# Side-chain replacements in a nanobody against a YfcL family protein

The target is a YfcL family protein from Gammaproteobacteria.

Target sequence: MIKNLHTIADVYQHLDNLFDQDIDSDTLFASGYLRGLFSSAVSQFADEKQEISTAMIQEVSDKLTKAKTELSPQDNAIVQNFWLALQHGMLN

Starting nanobody and first template, numbered sequentially along the chain: QVQLVESGGGLVQAGGSLRLSCAASGFTSRRLAMGWYRQAPGKQRELVAAIRNDGSTYYGDSVKGRFTISRGNAKNTVYLQMNSLSVEDTAVYYCARSLLIERGGVIFALYPYWGQGTQVTVSS

A model of the two together, with the target as the first chain:
Amino acid sequence: MIKNLHTIADVYQHLDNLFDQDIDSDTLFASGYLRGLFSSAVSQFADEKQEISTAMIQEVSDKLTKAKTELSPQDNAIVQNFWLALQHGMLN
Amino acid sequence: QVQLVESGGGLVQAGGSLRLSCAASGFTSRRLAMGWYRQAPGKQRELVAAIRNDGSTYYGDSVKGRFTISRGNAKNTVYLQMNSLSVEDTAVYYCARSLLIERGGVIFALYPYWGQGTQVTVSS
């Protein structure tokens, strides 16, 4: 099965599906945190059918870098690893 | 789509009471708490009270003992009973749905959905 996160809506659906599963607390935290950063990064697009662009990916990455001051080093690594995994789904 | 509608704000004299209501519609998840935040002029928005689907509650230190959050008979309605109000309680009060997670002693309100807010003004 090919996992395709091609649009803003695809990303939201993926994160919302994870949110409702029985997942561990690290994954739950990372997904919730990333959903917030992603929503902020794409807030100017009213249509969720908009395709994911490299610019959107960079915006989320920039926001995550700025967030280092509010997260412990361990939590920052957890969120960063989750973000890398999510990006892989966007490219495949 | 989540929609949150606050009501019950207004002007009240210090020492008085006020009850806020919030009706939520749209997406509901067992993980999201419903709650109230407030933002006073010149201050950051702060979590006031929240109630999870299992009925467990959280209160900010400045309101504990004076404010009570409760759920209505319809699961998507919550109330904030505010007693012993003082001028320091003057703020815009926002209903919200969010994931409340404690990490390293900090309560994170993640994945928030916000209402438009309702003004509460406490006069001396």

The structures here are computed, and every effect on binding is a prediction drawn from them, not a measurement.

## Step 1: Leu110Tyr

Q: What does Leu110Tyr do in the binder's CDR3 loop?

A: Predicted affinity decreases. Leu110 rests against target Phe29 and Gly32, whereas the variant cannot be placed reliably. Glycine lets a side chain come close to the target helix, and tyrosine may be too bulky for that fit. The template keeps leucine.

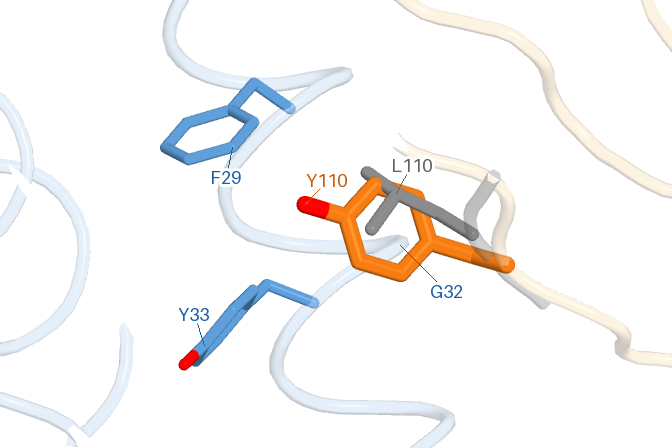
Leu110Tyr beside target Phe29, Gly32 and Tyr33, with the old side chain gray, the new one orange and target residues blue. Dashes in these pictures mark polar contacts in a single prediction; a bond that most other predictions lack is treated as absent in the text.

## Step 2: Phe108Met and Leu110Gln

Q: How does the binder fare with both Phe108Met and Leu110Gln in CDR3?

A: Its predicted affinity decreases, so neither is kept. Phe108 touches target Phe29, Tyr33 and Leu71, next to the surface Leu110 covers. Losing a ring and adding a polar amide may weaken this hydrophobic patch, but the variant's position is uncertain and the two effects cannot be separated.

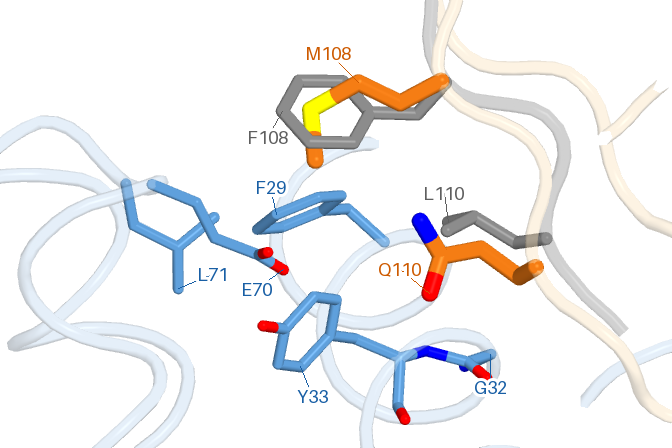
Phe108Met and Leu110Gln with target Phe29, Gly32, Tyr33, Glu70 and Leu71.

## Step 3: Leu32Ile and Arg103Leu

Q: What follows from Leu32Ile in CDR1 together with Arg103Leu in CDR3?

A: Predicted affinity decreases sharply, and the template stands. Binder Leu32 touches target Phe19, while Arg103 lies against target Phe29 and forms salt bridges with Asp26 and Asp75. Leucine cannot pair with those acids, a plausible cost, though no dependable complex emerges and Leu32Ile may contribute.

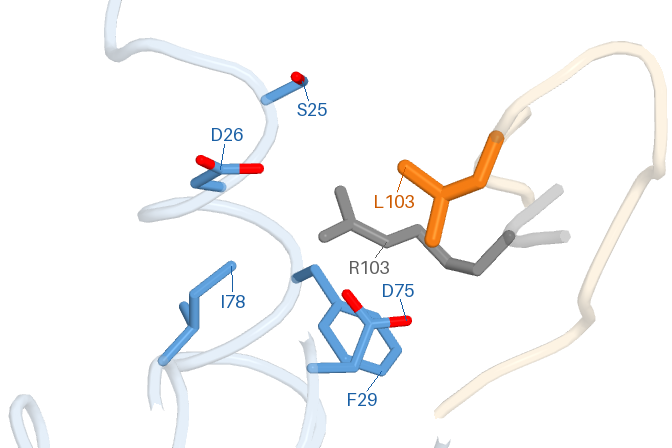
Arg103Leu, overlaid on the earlier design's pose, near target Asp26, Phe29 and Asp75.

## Step 4: Arg31Lys and Phe108Leu

Q: What happens with Arg31Lys in CDR1 and Phe108Leu in CDR3?

A: The pair decreases predicted affinity and is dropped. Binder Arg31 contacts target Phe19 and Leu28 and hydrogen-bonds to the Gln21 backbone. Lysine keeps the charge, while leucine gives up the ring facing target Phe29 and Tyr33. The new contacts are too uncertain to show which matters.

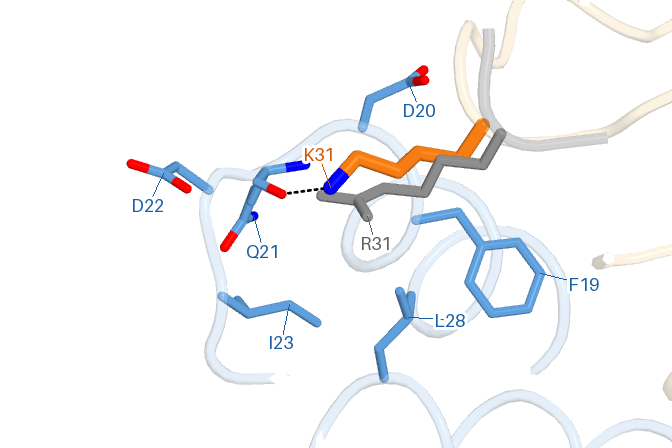
Arg31Lys with target Phe19, Asp20, Gln21 and Leu28.

## Step 5: Tyr111Asp

Q: What is the effect of Tyr111Asp in CDR3?

A: Predicted affinity decreases. Tyr111 hydrogen-bonds to target Asp16 and Arg35 and lies against Phe19 and Arg35. The variant has no clear binding position, but aspartate probably covers less surface and may be repelled by Asp16. Tyrosine stays.

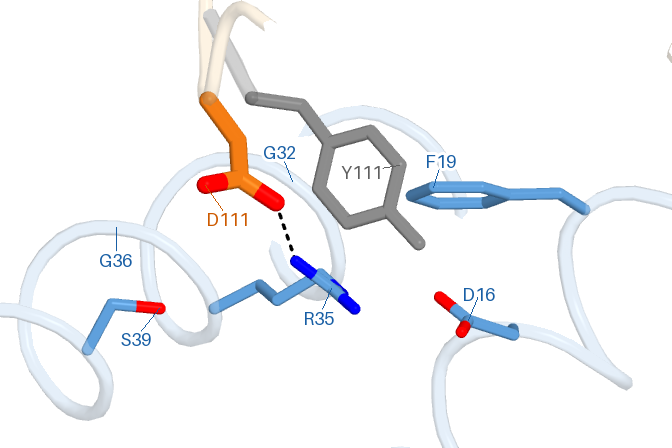
Tyr111Asp among target Asp16, Phe19, Gly32 and Arg35.

## Step 6: Leu99Lys

Q: How does the design respond to Leu99Lys in CDR3?

A: Predicted affinity decreases, so leucine remains. Leu99 meets the nonpolar side chains of target Phe19 and Leu28. Burying a charge there is likely to be costly, although the model cannot say where the lysine settles.

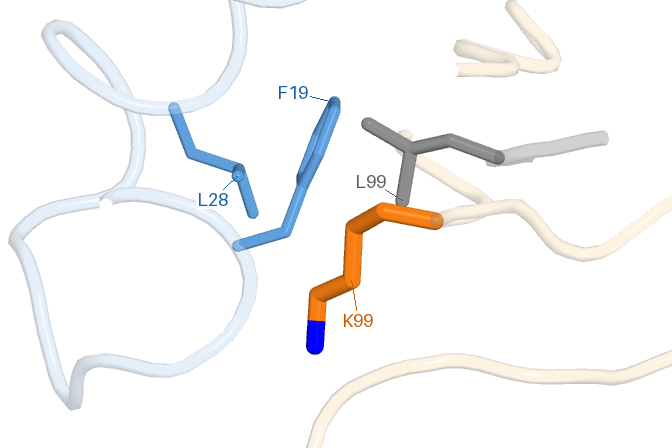
Leu99Lys beside target Phe19 and Leu28.

## Step 7: Leu99Ile and Arg103His

Q: What comes of combining Leu99Ile and Arg103His in CDR3?

A: Together they decrease predicted affinity and are set aside. Isoleucine branches nearer the backbone, which may alter the fit against target Phe19 and Leu28. Histidine, shorter than arginine and mostly neutral, is probably a poorer partner for target Asp26 and Asp75. Without a trustworthy complex, either explanation remains open.

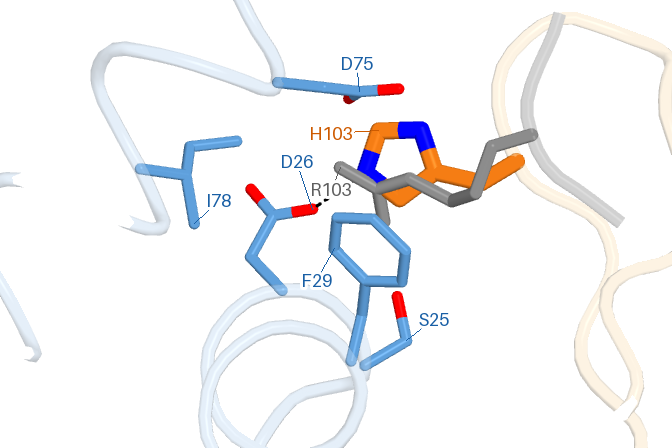
Arg103His near target Asp26, Phe29 and Asp75.

## Step 8: Ser29Asn

Q: What does Ser29Asn do in CDR1?

A: Predicted affinity increases. Both residues touch target Phe19, but asparagine also hydrogen-bonds to its backbone. The longer amide side chain seems to reach a partner that serine misses. Asn29 enters the template.

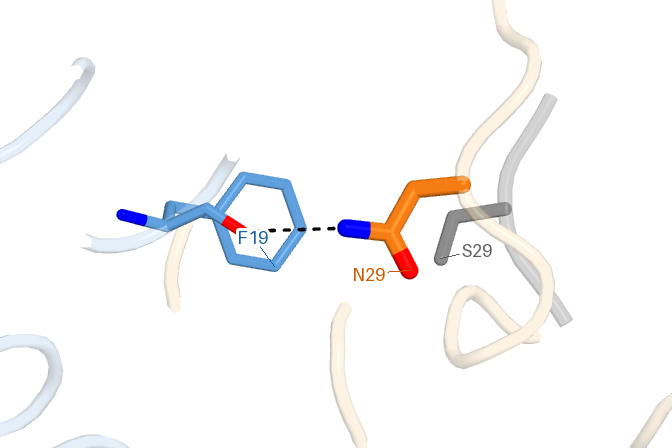
Ser29Asn beside target Phe19, with the earlier binder overlaid on the variant's pose.

## Step 9: Ile101Phe and Gly104Ser

Q: How does the binder fare with Ile101Phe and Gly104Ser in CDR3?

A: Its predicted affinity increases, and both join the template. Just before this step, Ile101 touches only target Phe29, whereas Phe101 spans Leu28 and Phe29. Ser104 grazes target Asp75, where glycine makes no lasting contact.

Elsewhere, binder Leu110 reaches target Tyr33, Tyr111 gains a main-chain hydrogen bond with the backbone of target Gly32, and Pro112 meets target Gly36, while binder Arg31 leaves target Leu28. The broader ring may help seat the whole loop, but neither replacement can take sole credit.

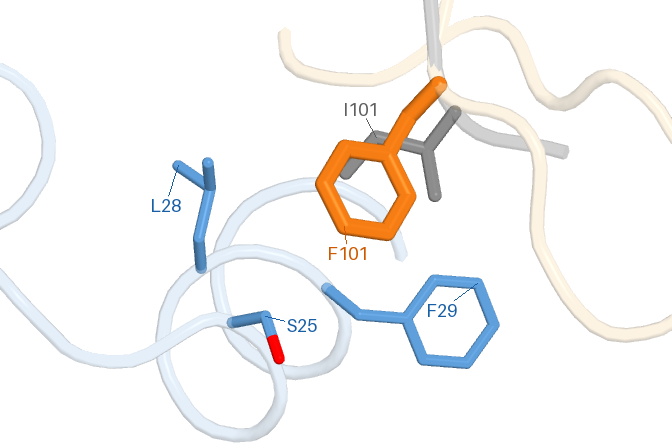
Ile101Phe with target Ser25, Leu28 and Phe29.

## Step 10: Phe101Tyr

Q: What happens when Phe101Tyr adds a hydroxyl to this CDR3 ring?

A: The replacement increases predicted affinity and is carried forward. Tyrosine lies against target Leu28 and Phe29 just as phenylalanine does. No new hydrogen bond appears, so the contacts do not explain the gain.

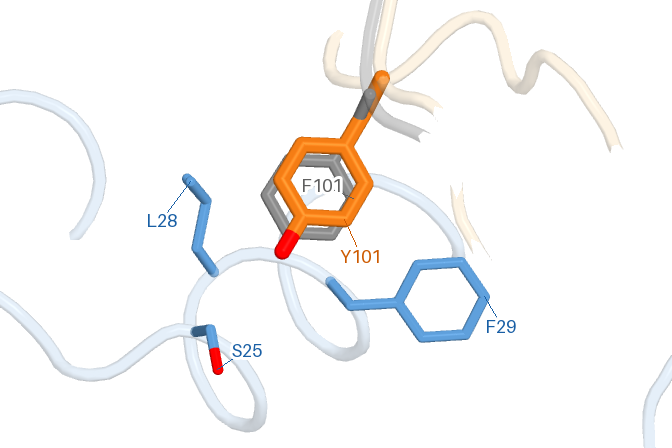
Phe101Tyr beside target Ser25, Leu28 and Phe29.

## Step 11: Tyr101Val

Q: What does Tyr101Val do at the same position?

A: Predicted affinity decreases. Valine loses target Leu28 and only brushes Phe29. The contacts that binder Leu110, Tyr111 and Pro112 gain in step 9 also vanish, suggesting that a small side chain here affects how the rest of the loop sits. The template retains Tyr101.

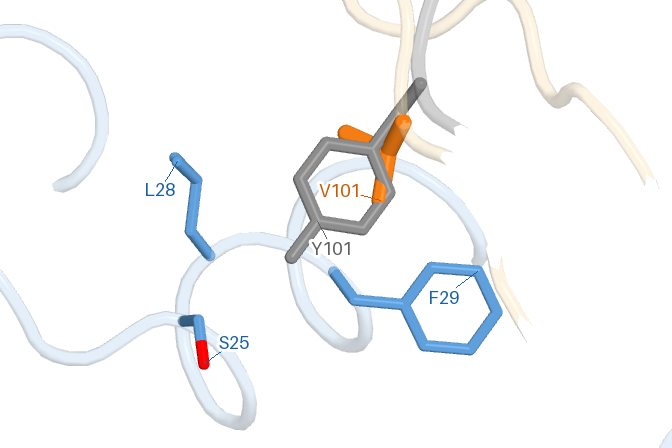
Tyr101Val near target Ser25, Leu28 and Phe29.

## Step 12: Arg103Leu and Pro112Asn

Q: What follows from pairing Arg103Leu with Pro112Asn in CDR3?

A: Predicted affinity decreases steeply, and both are discarded. Leucine removes the charge that pairs with target Asp26 and Asp75, while asparagine replaces a rigid ring resting on target Gly36. The variant's placement is unresolved. Both steps containing Arg103Leu bring large losses, which points to the salt bridges, though neither isolates them.

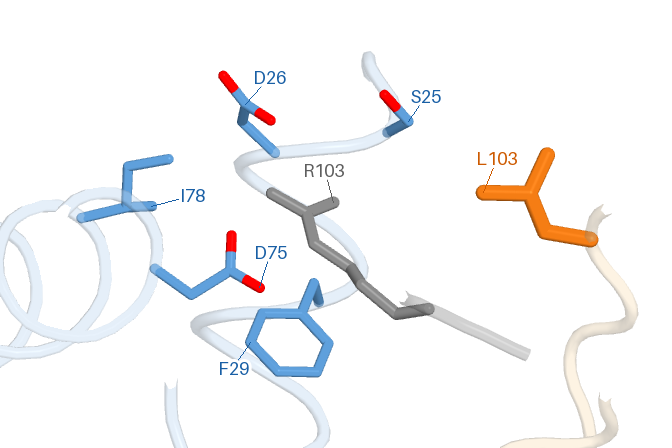
Arg103Leu, superimposed on the earlier design's pose, with target Asp26, Phe29 and Asp75.

## Step 13: Tyr111Arg

Q: How does the design respond to Tyr111Arg in CDR3?

A: There is a large decrease in predicted affinity. In the current template, Tyr111 nestles among target Leu15, Phe19, Ser31, Gly32 and Arg35, hydrogen-bonding to Ser31 and the backbones of Leu15 and Gly32. Arginine yields no reliable arrangement. Since aspartate also does poorly, the site appears to prefer a neutral, hydroxyl-bearing ring to either charge, and tyrosine stays.

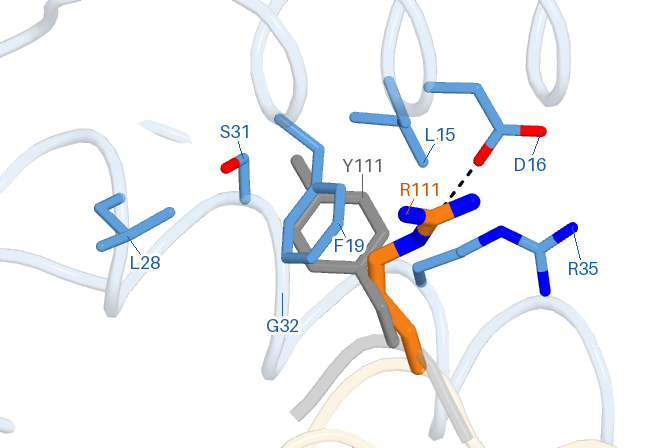
Tyr111Arg among target Leu15, Phe19, Ser31, Gly32 and Arg35.

## Step 14: Leu110Phe

Q: What is the effect of Leu110Phe in CDR3?

A: Predicted affinity decreases greatly, so leucine is retained. Leu110 now fits against target Phe29, Gly32 and Tyr33, while the variant's contacts cannot be assigned. With tyrosine and phenylalanine both unfavorable, ring bulk is a likelier obstacle than polarity.

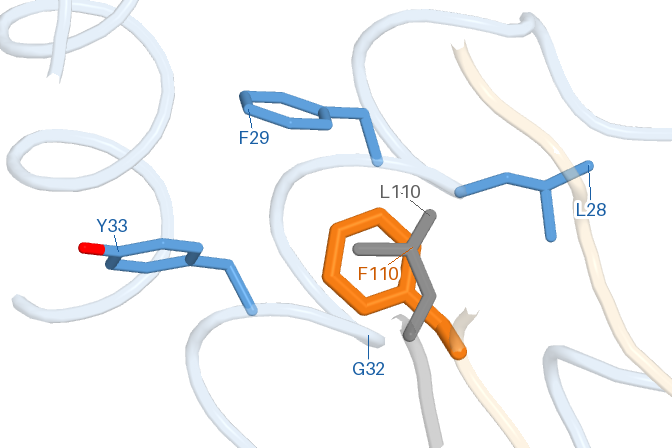
Leu110Phe with target Leu28, Phe29, Gly32 and Tyr33.

## Step 15: Tyr101Leu and Leu110Ile

Q: What comes of making Tyr101Leu and Leu110Ile together in CDR3?

A: The pair sharply decreases predicted affinity and is not adopted. Leu101 keeps target Phe29 but loses Leu28, whereas Ile110 keeps all of leucine's partners. Binder Pro112 gains a backbone hydrogen bond to target Arg35, and binder Tyr113 shifts its hydrogen bond from target Arg35 to Asp16. The missing ring or the altered branching could be responsible, but these modest changes do not readily explain so large a loss.

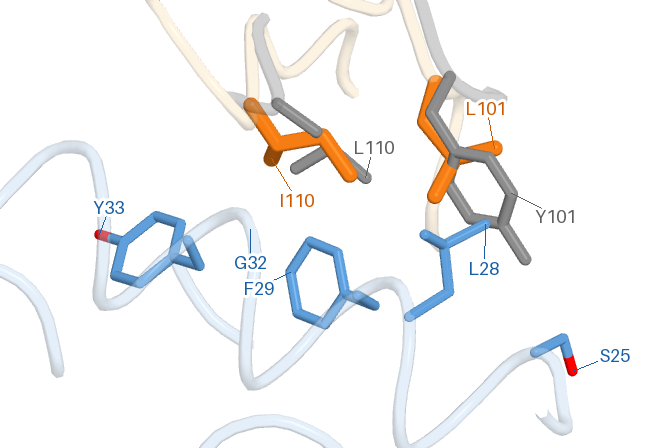
Tyr101Leu and Leu110Ile beside target Ser25, Leu28, Phe29, Gly32 and Tyr33.

## Step 16: Tyr101Met

Q: How does the binder fare with Tyr101Met in CDR3?

A: Predicted affinity decreases. Methionine reaches target Ser25 as well as Leu28 and Phe29, and binder Asn29 regains its hydrogen bond to the target Phe19 backbone, which has lapsed in the template. As with valine, however, the step 9 contacts of binder Leu110, Tyr111 and Pro112 disappear. A flexible chain may brace the loop less well than a ring. Tyr101 remains.

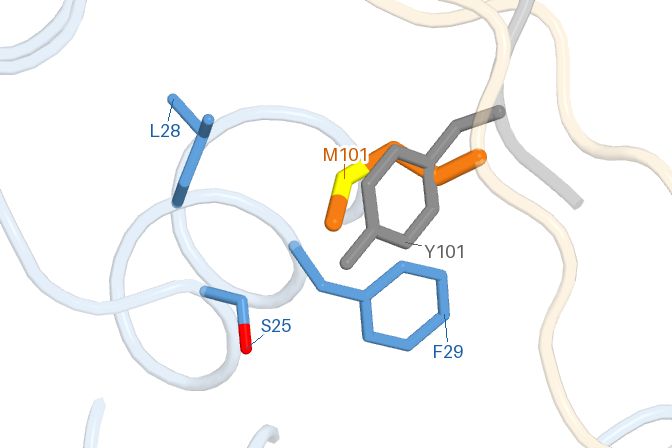
Tyr101Met with target Ser25, Leu28 and Phe29.

## Step 17: Phe108Met

Q: What does Phe108Met do on its own in CDR3?

A: It greatly decreases predicted affinity. Phe108 spans target Phe29, Tyr33 and Leu71, but methionine holds only Phe29. A broad aromatic face seems necessary to bridge this patch, and the template keeps it.

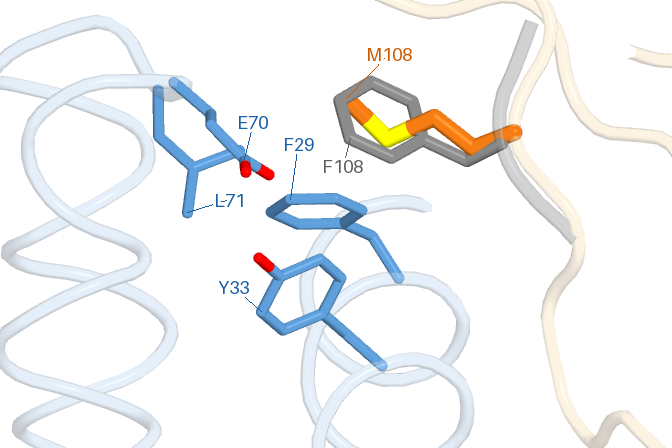
Phe108Met near target Phe29, Tyr33, Glu70 and Leu71.

## Step 18: Asn29Ser and Tyr101Ile

Q: What happens when Asn29Ser in CDR1 and Tyr101Ile in CDR3 restore the starting residues?

A: Predicted affinity decreases steeply, and the template stands. Binder Ser29 still touches target Phe19, and Ile101 still meets target Leu28 and Phe29. Farther along, Tyr111 loses its packing against target Leu15 and its backbone bond with Gly32, and Pro112 leaves target Gly36. The reversions cannot be separated, but Ser104 alone evidently does not preserve the predicted gains.

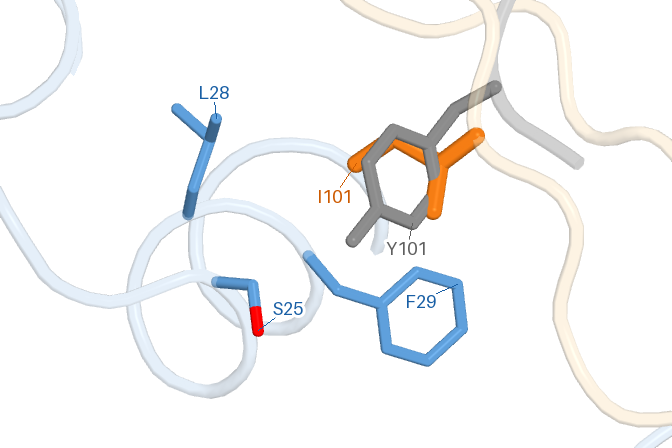
Tyr101Ile beside target Ser25, Leu28 and Phe29.

## Step 19: Arg31Lys

Q: What is the effect of Arg31Lys alone in CDR1?

A: Predicted affinity is essentially unchanged, and arginine stays in the template. Lysine keeps the contact with target Phe19 but lacks arginine's current hydrogen bond to that residue's backbone, so the bond seems dispensable. This hints that Phe108Leu drives the loss in step 4, although the template differs.

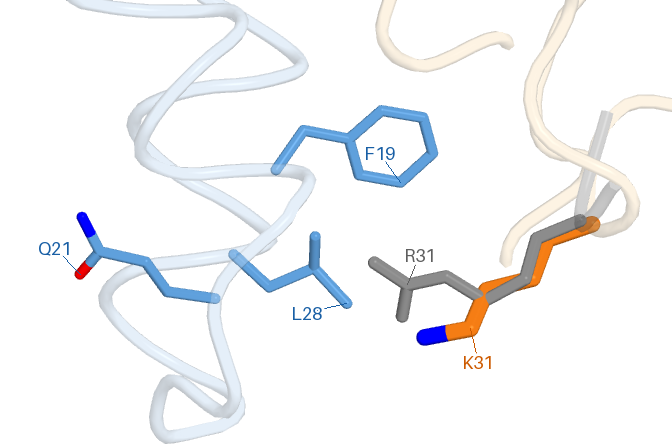
Arg31Lys with target Phe19, Gln21 and Leu28.

## The design with Ser29Asn, Ile101Tyr and Gly104Ser

The best design is the template from step 10. Its predicted affinity is far higher than the starting nanobody's, and its interface is modeled with moderate confidence.

Final sequence: QVQLVESGGGLVQAGGSLRLSCAASGFTNRRLAMGWYRQAPGKQRELVAAIRNDGSTYYGDSVKGRFTISRGNAKNTVYLQMNSLSVEDTAVYYCARSLLYERSGVIFALYPYWGQGTQVTVSS

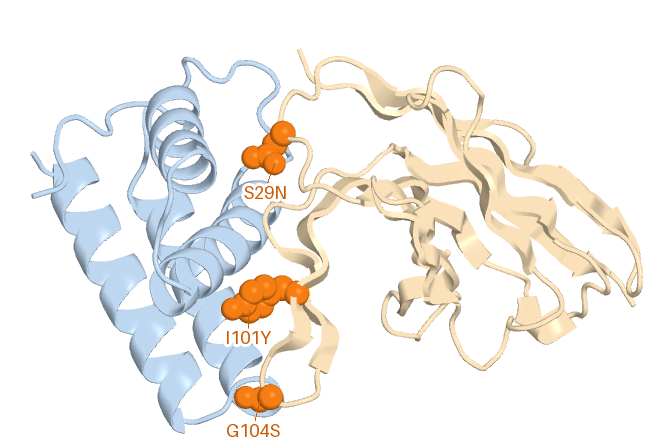
The whole final complex, with the target pale blue, the binder pale orange and the side chains that differ from the start as orange spheres.

## What this target wants from a binder

The predictions favor a CDR3 that covers the target's helical surface with closely fitted hydrophobic side chains. They prefer an aromatic ring at binder position 101, ideally tyrosine, against target Leu28 and Phe29. They also favor phenylalanine at 108 across target Phe29, Tyr33 and Leu71, leucine at 110 over target Gly32, and leucine at 99 against target Phe19 and Leu28.

Among polar contacts, they favor binder Tyr111, which combines packing with hydrogen bonds, and probably Arg103 opposite target Asp26 and Asp75, though that arginine is never replaced alone. Where CDR1 meets target Phe19, asparagine is preferred to serine at binder position 29, and position 31 accepts arginine or lysine.

The predictions argue against a charge at binder position 99 or 111, an aromatic ring at 110, giving up the ring at 101 or 108, and, less certainly, removing the positive charge at 103.